# Designing a minibinder against an Actinomycetota glutaredoxin family protein

An exposed stretch of β-strand poses two chemical problems at once: its backbone needs hydrogen-bond partners when water is displaced, and its nonpolar side chains need a cover that fits. The site on this target, a glutaredoxin family protein from an Actinomycetota bacterium, combined such a strand with neighbouring loops and a helix bearing both charged and nonpolar residues.

Target sequence: MGTTPPVTVYSLTTCGWSRKAKDYFRQRGIEAFVIEYDTAGPALQQKMSAEMRKEGADGFPFVRIGGRVVKGYDPAAYDRLLRGA

Starting binder, a helical protein of 92 residues: PASALGANPAADRFIEKMIRAVELALRGEDAERPAERVLGRRFARRFIREIRRLRRRGISLREAMRIVAELMGDGPVLSAALEEYLERRRRQ

The two are predicted to dock like this:
Amino acid sequence: MGTTPPVTVYSLTTCGWSRKAKDYFRQRGIEAFVIEYDTAGPALQQKMSAEMRKEGADGFPFVRIGGRVVKGYDPAAYDRLLRGA
Amino acid sequence: PASALGANPAADRFIEKMIRAVELALRGEDAERPAERVLGRRFARRFIREIRRLRRRGISLREAMRIVAELMGDGPVLSAALEEYLERRRRQ
């Protein structure tokens, strides 16, 4: 309790996989920094796109757990990174 | 306050929780639980220690939030979201 690393989720409101990722963290009581790309303003979208390109990602969800990036909805990877925190 | 929520309300709510934690720390009040909710225990302790050290120099909320962004490894995105949030709050 209280050992969870910071979690960020870049999401699309129209993406079922993004919804699953958000649900994953909500169901576990984890306060994630969730940003909906498709409703963000242009400046914020530019920053999000730049970060994703740097990590080799081109789709959603894009998840960061304690500095480690998981591309796509991958709850097994989320589980491993949350345990290793 | 909550009235500053925009088109990305989840991000704005996270930013509001972070701002609350920062304000408590800047005032020298107990910020541990609020900071843990958004940063986790390890990073929250680092954050609180650094802010308490710097508050003696009179740092601003914006300067403290840049430190948060660096700790999260998400500086450009968090900073941009923060600026959009603060701009909306200023307009009301």

All structures and binding effects described here were computed, and none was measured.

In the starting model, binder helix 1 lay along target residues Glu31 to Ile35, and the loop before it reached target Glu36 and Thr39. Binder Ala11, Phe14, Met72 and Leu78 surrounded target Phe33, while binder Val77 rested against target Tyr10, Lys47 and Met48. Each candidate was made from the best design so far, called the incumbent, and compared with it.

## 1. Positions 11, 37 and 41

With alanine 11 to phenylalanine, arginine 37 to phenylalanine and arginine 41 to isoleucine, predicted affinity diminished sharply versus the incumbent. Binder Ala11 had lain against target Phe33 and Ile35 while its backbone bonded to that of target Val34. Binder Arg37 had grazed target Glu31, and binder Arg41 had leaned on target Thr3. The candidate could not be placed reliably. A ring at position 11 may have pushed the backbones apart, although that substitution was not isolated.

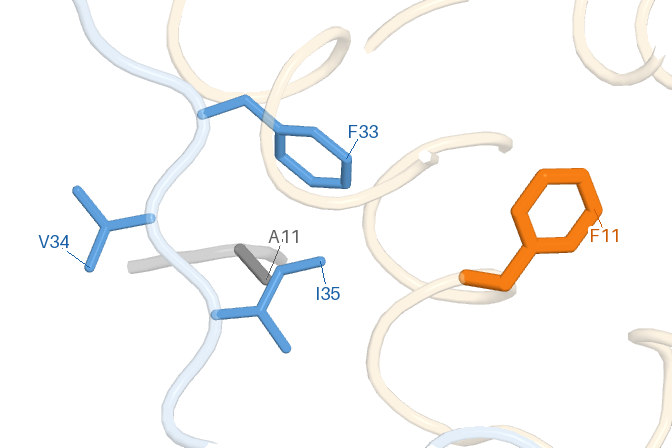
Alanine 11 to phenylalanine, overlaid on the earlier pose, with the old side chain gray, the new one orange and target Phe33, Val34 and Ile35 blue. Dashes in these pictures mark polar contacts in a single prediction; the description keeps to bonds found in a majority of the models.

## 2. Position 11

When alanine 11 to glutamate was introduced alone, the computed verdict for binding was severe impairment. No dependable complex emerged. Glutamate put a longer, charged side chain where a methyl group had met target Phe33 and Ile35, so crowding and the cost of burying a charge were both plausible causes.

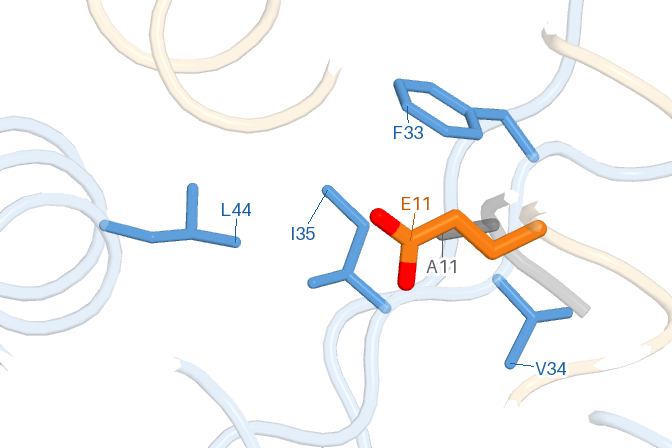
Alanine 11 to glutamate, with target Phe33, Val34, Ile35 and Leu44.

## 3. Positions 10, 14 and 40

Modelled binding by the candidate with alanine 10 to aspartate, phenylalanine 14 to isoleucine and glycine 40 to glutamine trailed far behind the incumbent's. Binder Ala10 had covered target Val34, binder Phe14 had met target Ala32 and Phe33, and binder Gly40 had brushed target Thr4. The new arrangement was uncertain. Charge beside a valine, loss of a flat ring or a less flexible loop could each have contributed.

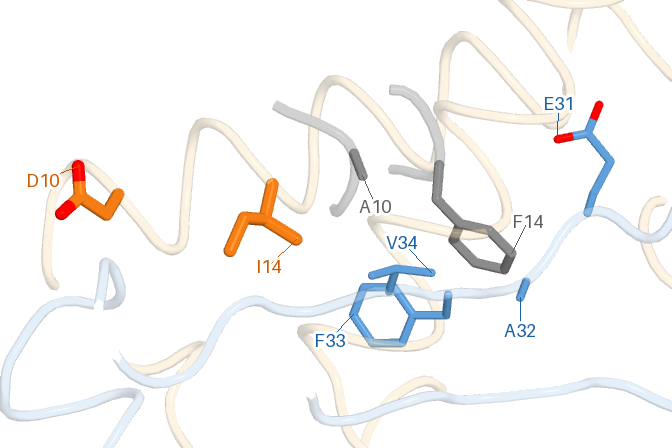
Phenylalanine 14 to isoleucine and alanine 10 to aspartate, overlaid on the earlier pose, with target Glu31 to Val34.

## 4. Positions 36, 40 and 81

After glutamate 36 to tyrosine, glycine 40 to asparagine and alanine 81 to valine, expected affinity fell far below the incumbent's. Binder Glu36 had made no lasting contact, Gly40 was peripheral, and Ala81 had only skimmed target Phe33 and Leu44. These sparse contacts did not explain why the candidate lacked a convincing placement.

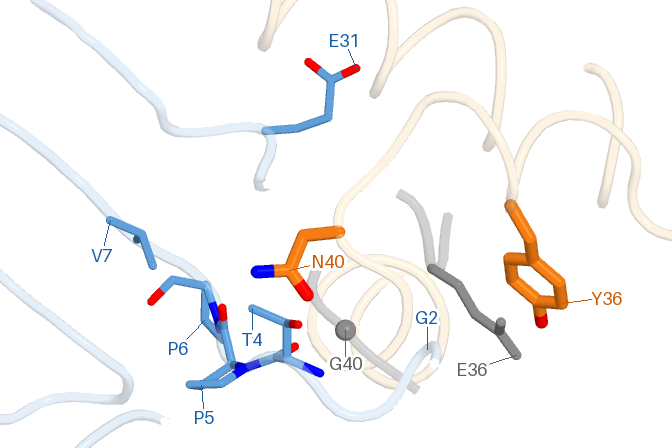
Glycine 40 to asparagine and glutamate 36 to tyrosine, overlaid on the earlier pose, near target Thr4, Pro5, Pro6 and Glu31.

## 5. Positions 11, 33 and 36

Introducing alanine 11 to tyrosine, arginine 33 to valine and glutamate 36 to threonine brought a large predicted impairment of binding. In binder helix 2, Arg33 had scarcely reached target Met1 and Glu36 had no regular partner, leaving position 11 the likeliest cause. As with phenylalanine and glutamate there, no trustworthy complex formed, which suggested little room beside the target strand.

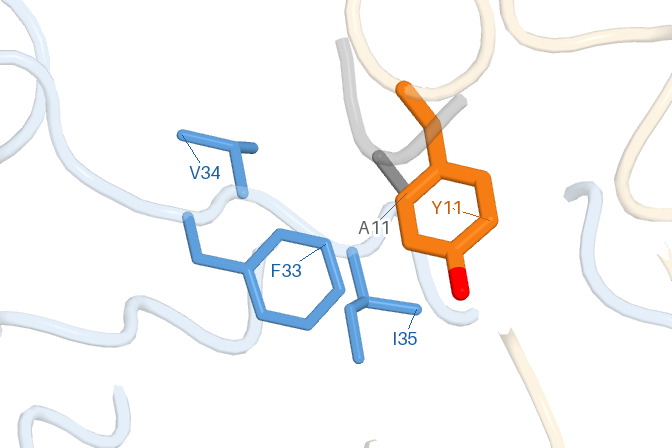
Alanine 11 to tyrosine, with target Phe33, Val34 and Ile35.

## 6. Positions 14, 39 and 81

Computed binding with phenylalanine 14 to methionine, leucine 39 to arginine and alanine 81 to proline lagged far behind the incumbent's. The binder's position was unresolved. It had lost a ring beside target Phe33 and gained a charge where its Leu39 lightly met target Thr4 to Pro6. Proline, which lacks a backbone amide hydrogen, may also have distorted binder helix 5.

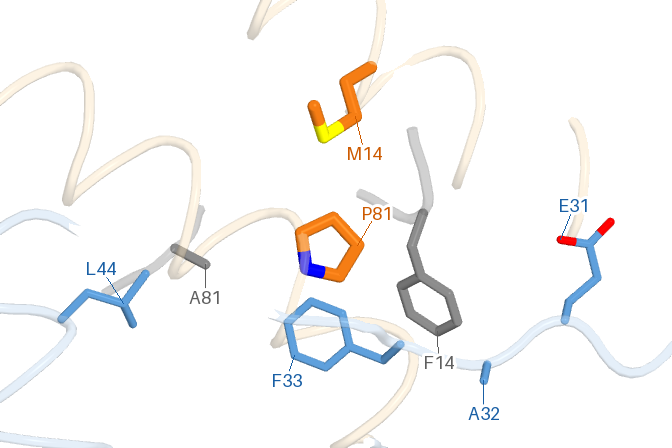
Phenylalanine 14 to methionine and alanine 81 to proline, overlaid on the earlier pose, with target Glu31, Ala32, Phe33 and Leu44.

## 7. Position 7

With alanine 7 to serine, predicted affinity improved over the incumbent. This binder loop residue kept its backbone hydrogen bond to target Thr39 and added one between the two backbones. Farther away, binder Glu84 gained a hydrogen bond to the backbone of target Gly41. In exchange, binder Asn8 lost its packing with target Ile35 and its bond to Thr39, and binder Phe43 left target Pro6.

Because the new bond at position 7 used main-chain atoms, serine probably helped by favoring a different loop shape. This candidate became the incumbent.

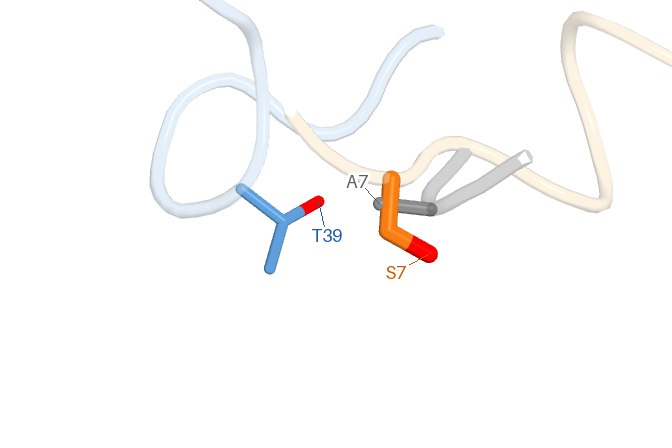
Alanine 7 to serine, with target Thr39.

## 8. Positions 39, 41 and 84

When leucine 39 to tyrosine, arginine 41 to methionine and glutamate 84 to lysine were introduced, modelled binding was heavily impaired. Binder Leu39 had grazed target Pro6, and binder Arg41 had rested on target Thr3. Binder Glu84 had lain against target Leu44 while bonding to the Gly41 backbone. Lysine's side chain cannot accept a hydrogen bond, one possible reason why no credible complex appeared.

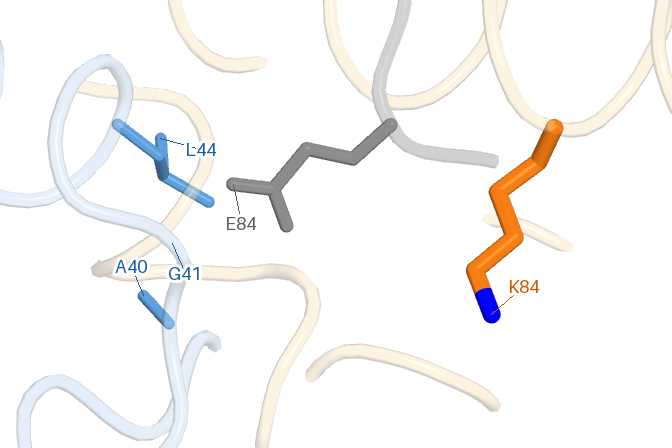
Glutamate 84 to lysine, overlaid on the earlier pose, with target Ala40, Gly41 and Leu44.

## 9. Positions 14, 43 and 74

Predicted binding by the candidate with phenylalanine 14 to histidine, phenylalanine 43 to arginine and aspartate 74 to asparagine surpassed the incumbent's. Binder His14 kept a flat ring on target Phe33 but released Ala32. Binder Arg43 reached target Pro6, and binder Asn74 traded aspartate's salt bridge with target Arg64 for a hydrogen bond to target Thr8.

Binder Met18 and Met72 also settled onto target Phe33, while binder Ala10 left target Val34. Fuller enclosure of that ring may have helped, but no single substitution could be credited. All three were carried forward.

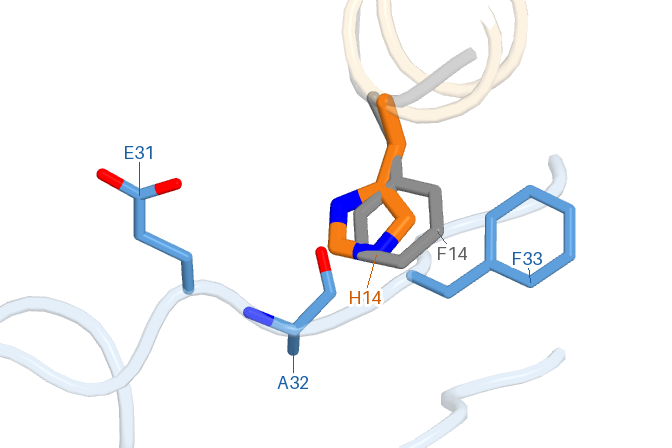
Phenylalanine 14 to histidine, with target Glu31, Ala32 and Phe33.

## 10. Position 42

With arginine 42 to proline, computed affinity stayed about level with the incumbent's. A glancing contact with target Ala85 gave way to an equally faint one with target Gly2. Proline is often tolerated near the start of a helix, as it apparently was in binder helix 3. The substitution was not kept.

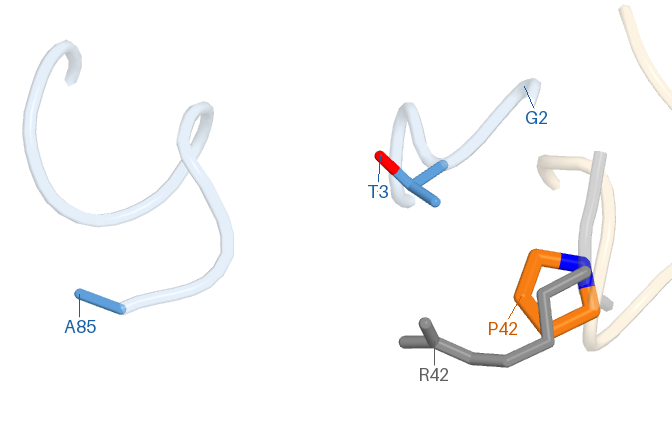
Arginine 42 to proline, with target Gly2, Thr3 and Ala85.

## 11. Position 1

For proline 1 to methionine, the predicted verdict on binding was essentially no change. Neither residue at the binder's amino terminus engaged the target consistently, and the incumbent stayed.

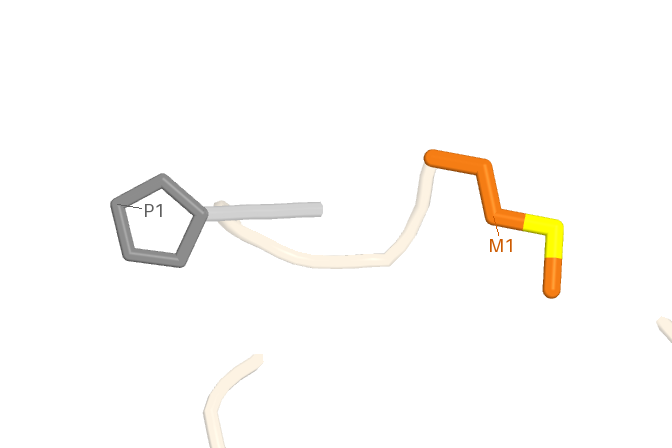
Proline 1 to methionine, with the old binder overlaid on the new pose and no target residue near enough to draw.

## 12. Positions 9, 75 and 78

Expected binding with proline 9 to serine, glycine 75 to alanine and leucine 78 to alanine fell far short of the incumbent's. Binder Pro9 and Gly75 had no stable target contacts, whereas Leu78 had pressed on target Phe33. Shortening the leucine plausibly opened a gap beside that ring, though there was no reliable complex to confirm it.

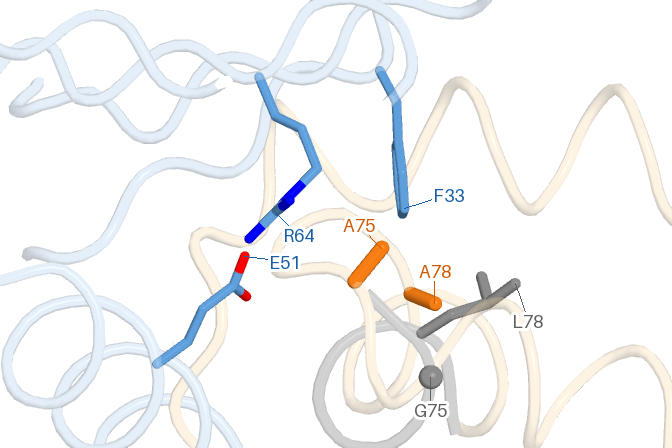
Leucine 78 to alanine and glycine 75 to alanine, overlaid on the earlier pose, with target Phe33, Glu51 and Arg64.

## 13. Position 18

With methionine 18 to lysine alone, predicted affinity dropped steeply from the incumbent's. Binder Met18 had formed part of the cover over target Phe33, and the candidate found no well-defined placement. The two side chains are similar in length, so the likely fault was an ammonium group in a nonpolar cluster.

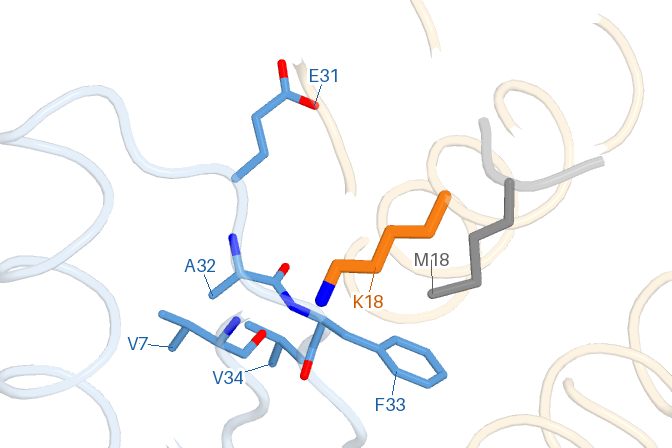
Methionine 18 to lysine, overlaid on the earlier pose, with target Val7 and Glu31 to Val34.

## 14. Positions 15, 17 and 71

Once isoleucine 15 to phenylalanine, lysine 17 to arginine and leucine 71 to alanine were introduced, computed binding was greatly impaired. Binder Phe15 still touched target Phe33, binder Arg17 preserved the salt bridge to target Glu31, and position 71 lost only a faint contact with target Pro6.

The larger changes lay elsewhere. Binder Met18 and Met72 both came off target Phe33, and binder Ala11 lost target Ile35 as binder Asn8 regained it. The bulkier Phe15 may have displaced its neighbours, or Ala71 may have loosened the binder's core.

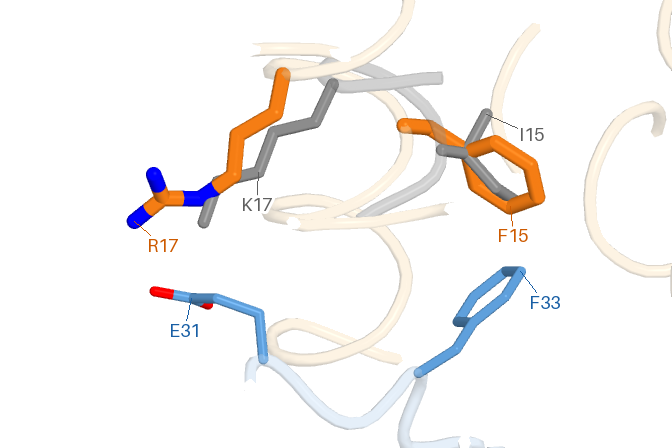
Lysine 17 to arginine and isoleucine 15 to phenylalanine, with target Glu31 and Phe33.

## 15. Positions 68, 75 and 76

Modelled binding with valine 68 to leucine, glycine 75 to alanine and proline 76 to glutamate exceeded the incumbent's. Where binder Pro76 had only brushed target Lys47, Glu76 formed a salt bridge, and binder Asn8 again met target Ile35. Binder Leu68 and Ala75 made no persistent target contact but might have steadied their helices, so the charge pair could not take sole credit.

All three substitutions entered the incumbent. The tolerance of Ala75 here also made it a less likely culprit in candidate 12.

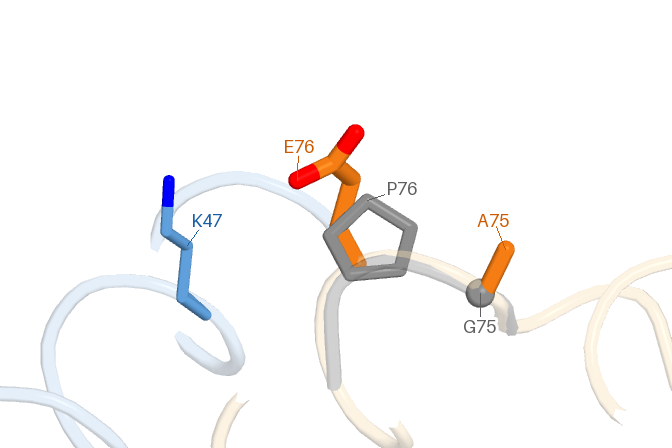
Proline 76 to glutamate and glycine 75 to alanine, with target Lys47.

## 16. Positions 38, 77 and 84

After valine 38 to phenylalanine, valine 77 to arginine and glutamate 84 to asparagine, predicted affinity was far lower than the incumbent's. Binder Val77 had nestled among target Tyr10, Lys47 and Met48, where arginine would add bulk and a like charge beside the lysine. The shorter Asn84 might have missed the backbone of target Gly41, while binder Val38 had hardly touched target Pro6. The complex was too uncertain to test these ideas, and the substitutions were dropped.

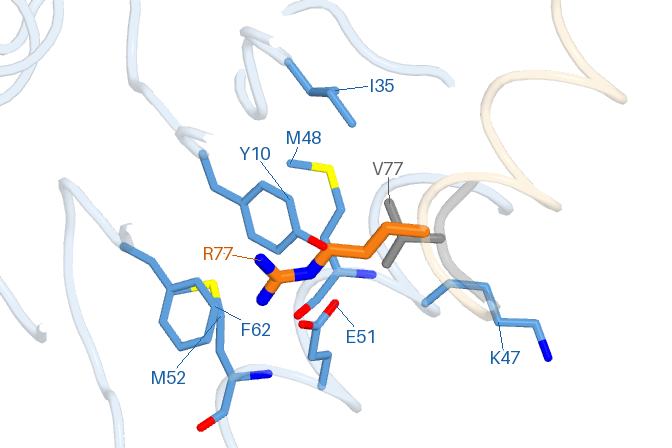
Valine 77 to arginine, overlaid on the earlier pose, near target Tyr10, Lys47, Met48 and Glu51.

## The resulting design

Candidate 15 was the best overall, with a confidently modelled interface and far better predicted binding than the start. It carried Ser7, His14, Arg43, Leu68, Asn74, Ala75 and Glu76.

Final sequence: PASALGSNPAADRHIEKMIRAVELALRGEDAERPAERVLGRRRARRFIREIRRLRRRGISLREAMRILAELMGNAEVLSAALEEYLERRRRQ

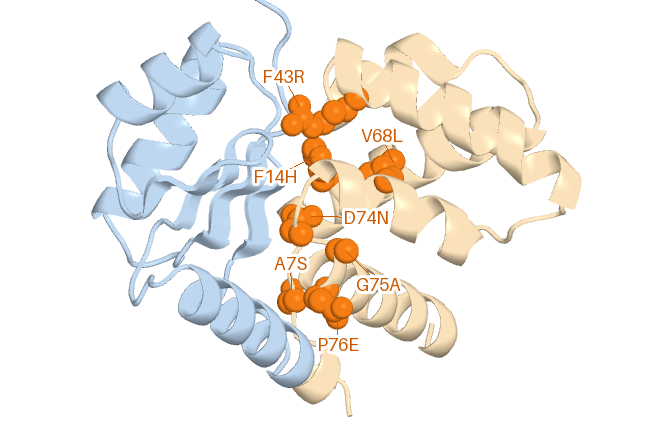
The final complex, with the target pale blue, the binder pale orange and side chains that differ from the start as orange spheres.

## What the predictions favored

The predictions favored a largely nonpolar enclosure for target Phe33, built from binder Ile15, Met18, Met72 and Leu78 with the ring of His14 alongside. They also favored a small residue at binder position 11, whose backbone bonded to target Val34, and serine at position 7 against target Thr39. On the other side of the site, the best design kept compact Val77 against target Tyr10, Lys47 and Met48, and binder Ala80 and Ala81 against target Leu44.

Polar partners completed the modelled interface: binder Glu76 for target Lys47, binder Glu84 for the backbone of target Gly41, and binder Lys17 and Arg37 for target Glu31.

The clearest things to avoid, each tested alone, were glutamate at binder position 11 and lysine at 18, both of which put charge against nonpolar target surface. With less certainty, because they came with other substitutions, the predictions also disfavored aromatic bulk at binder positions 11 and 15, a shortened side chain at 78, arginine at 77 and loss of the carboxylate at 84.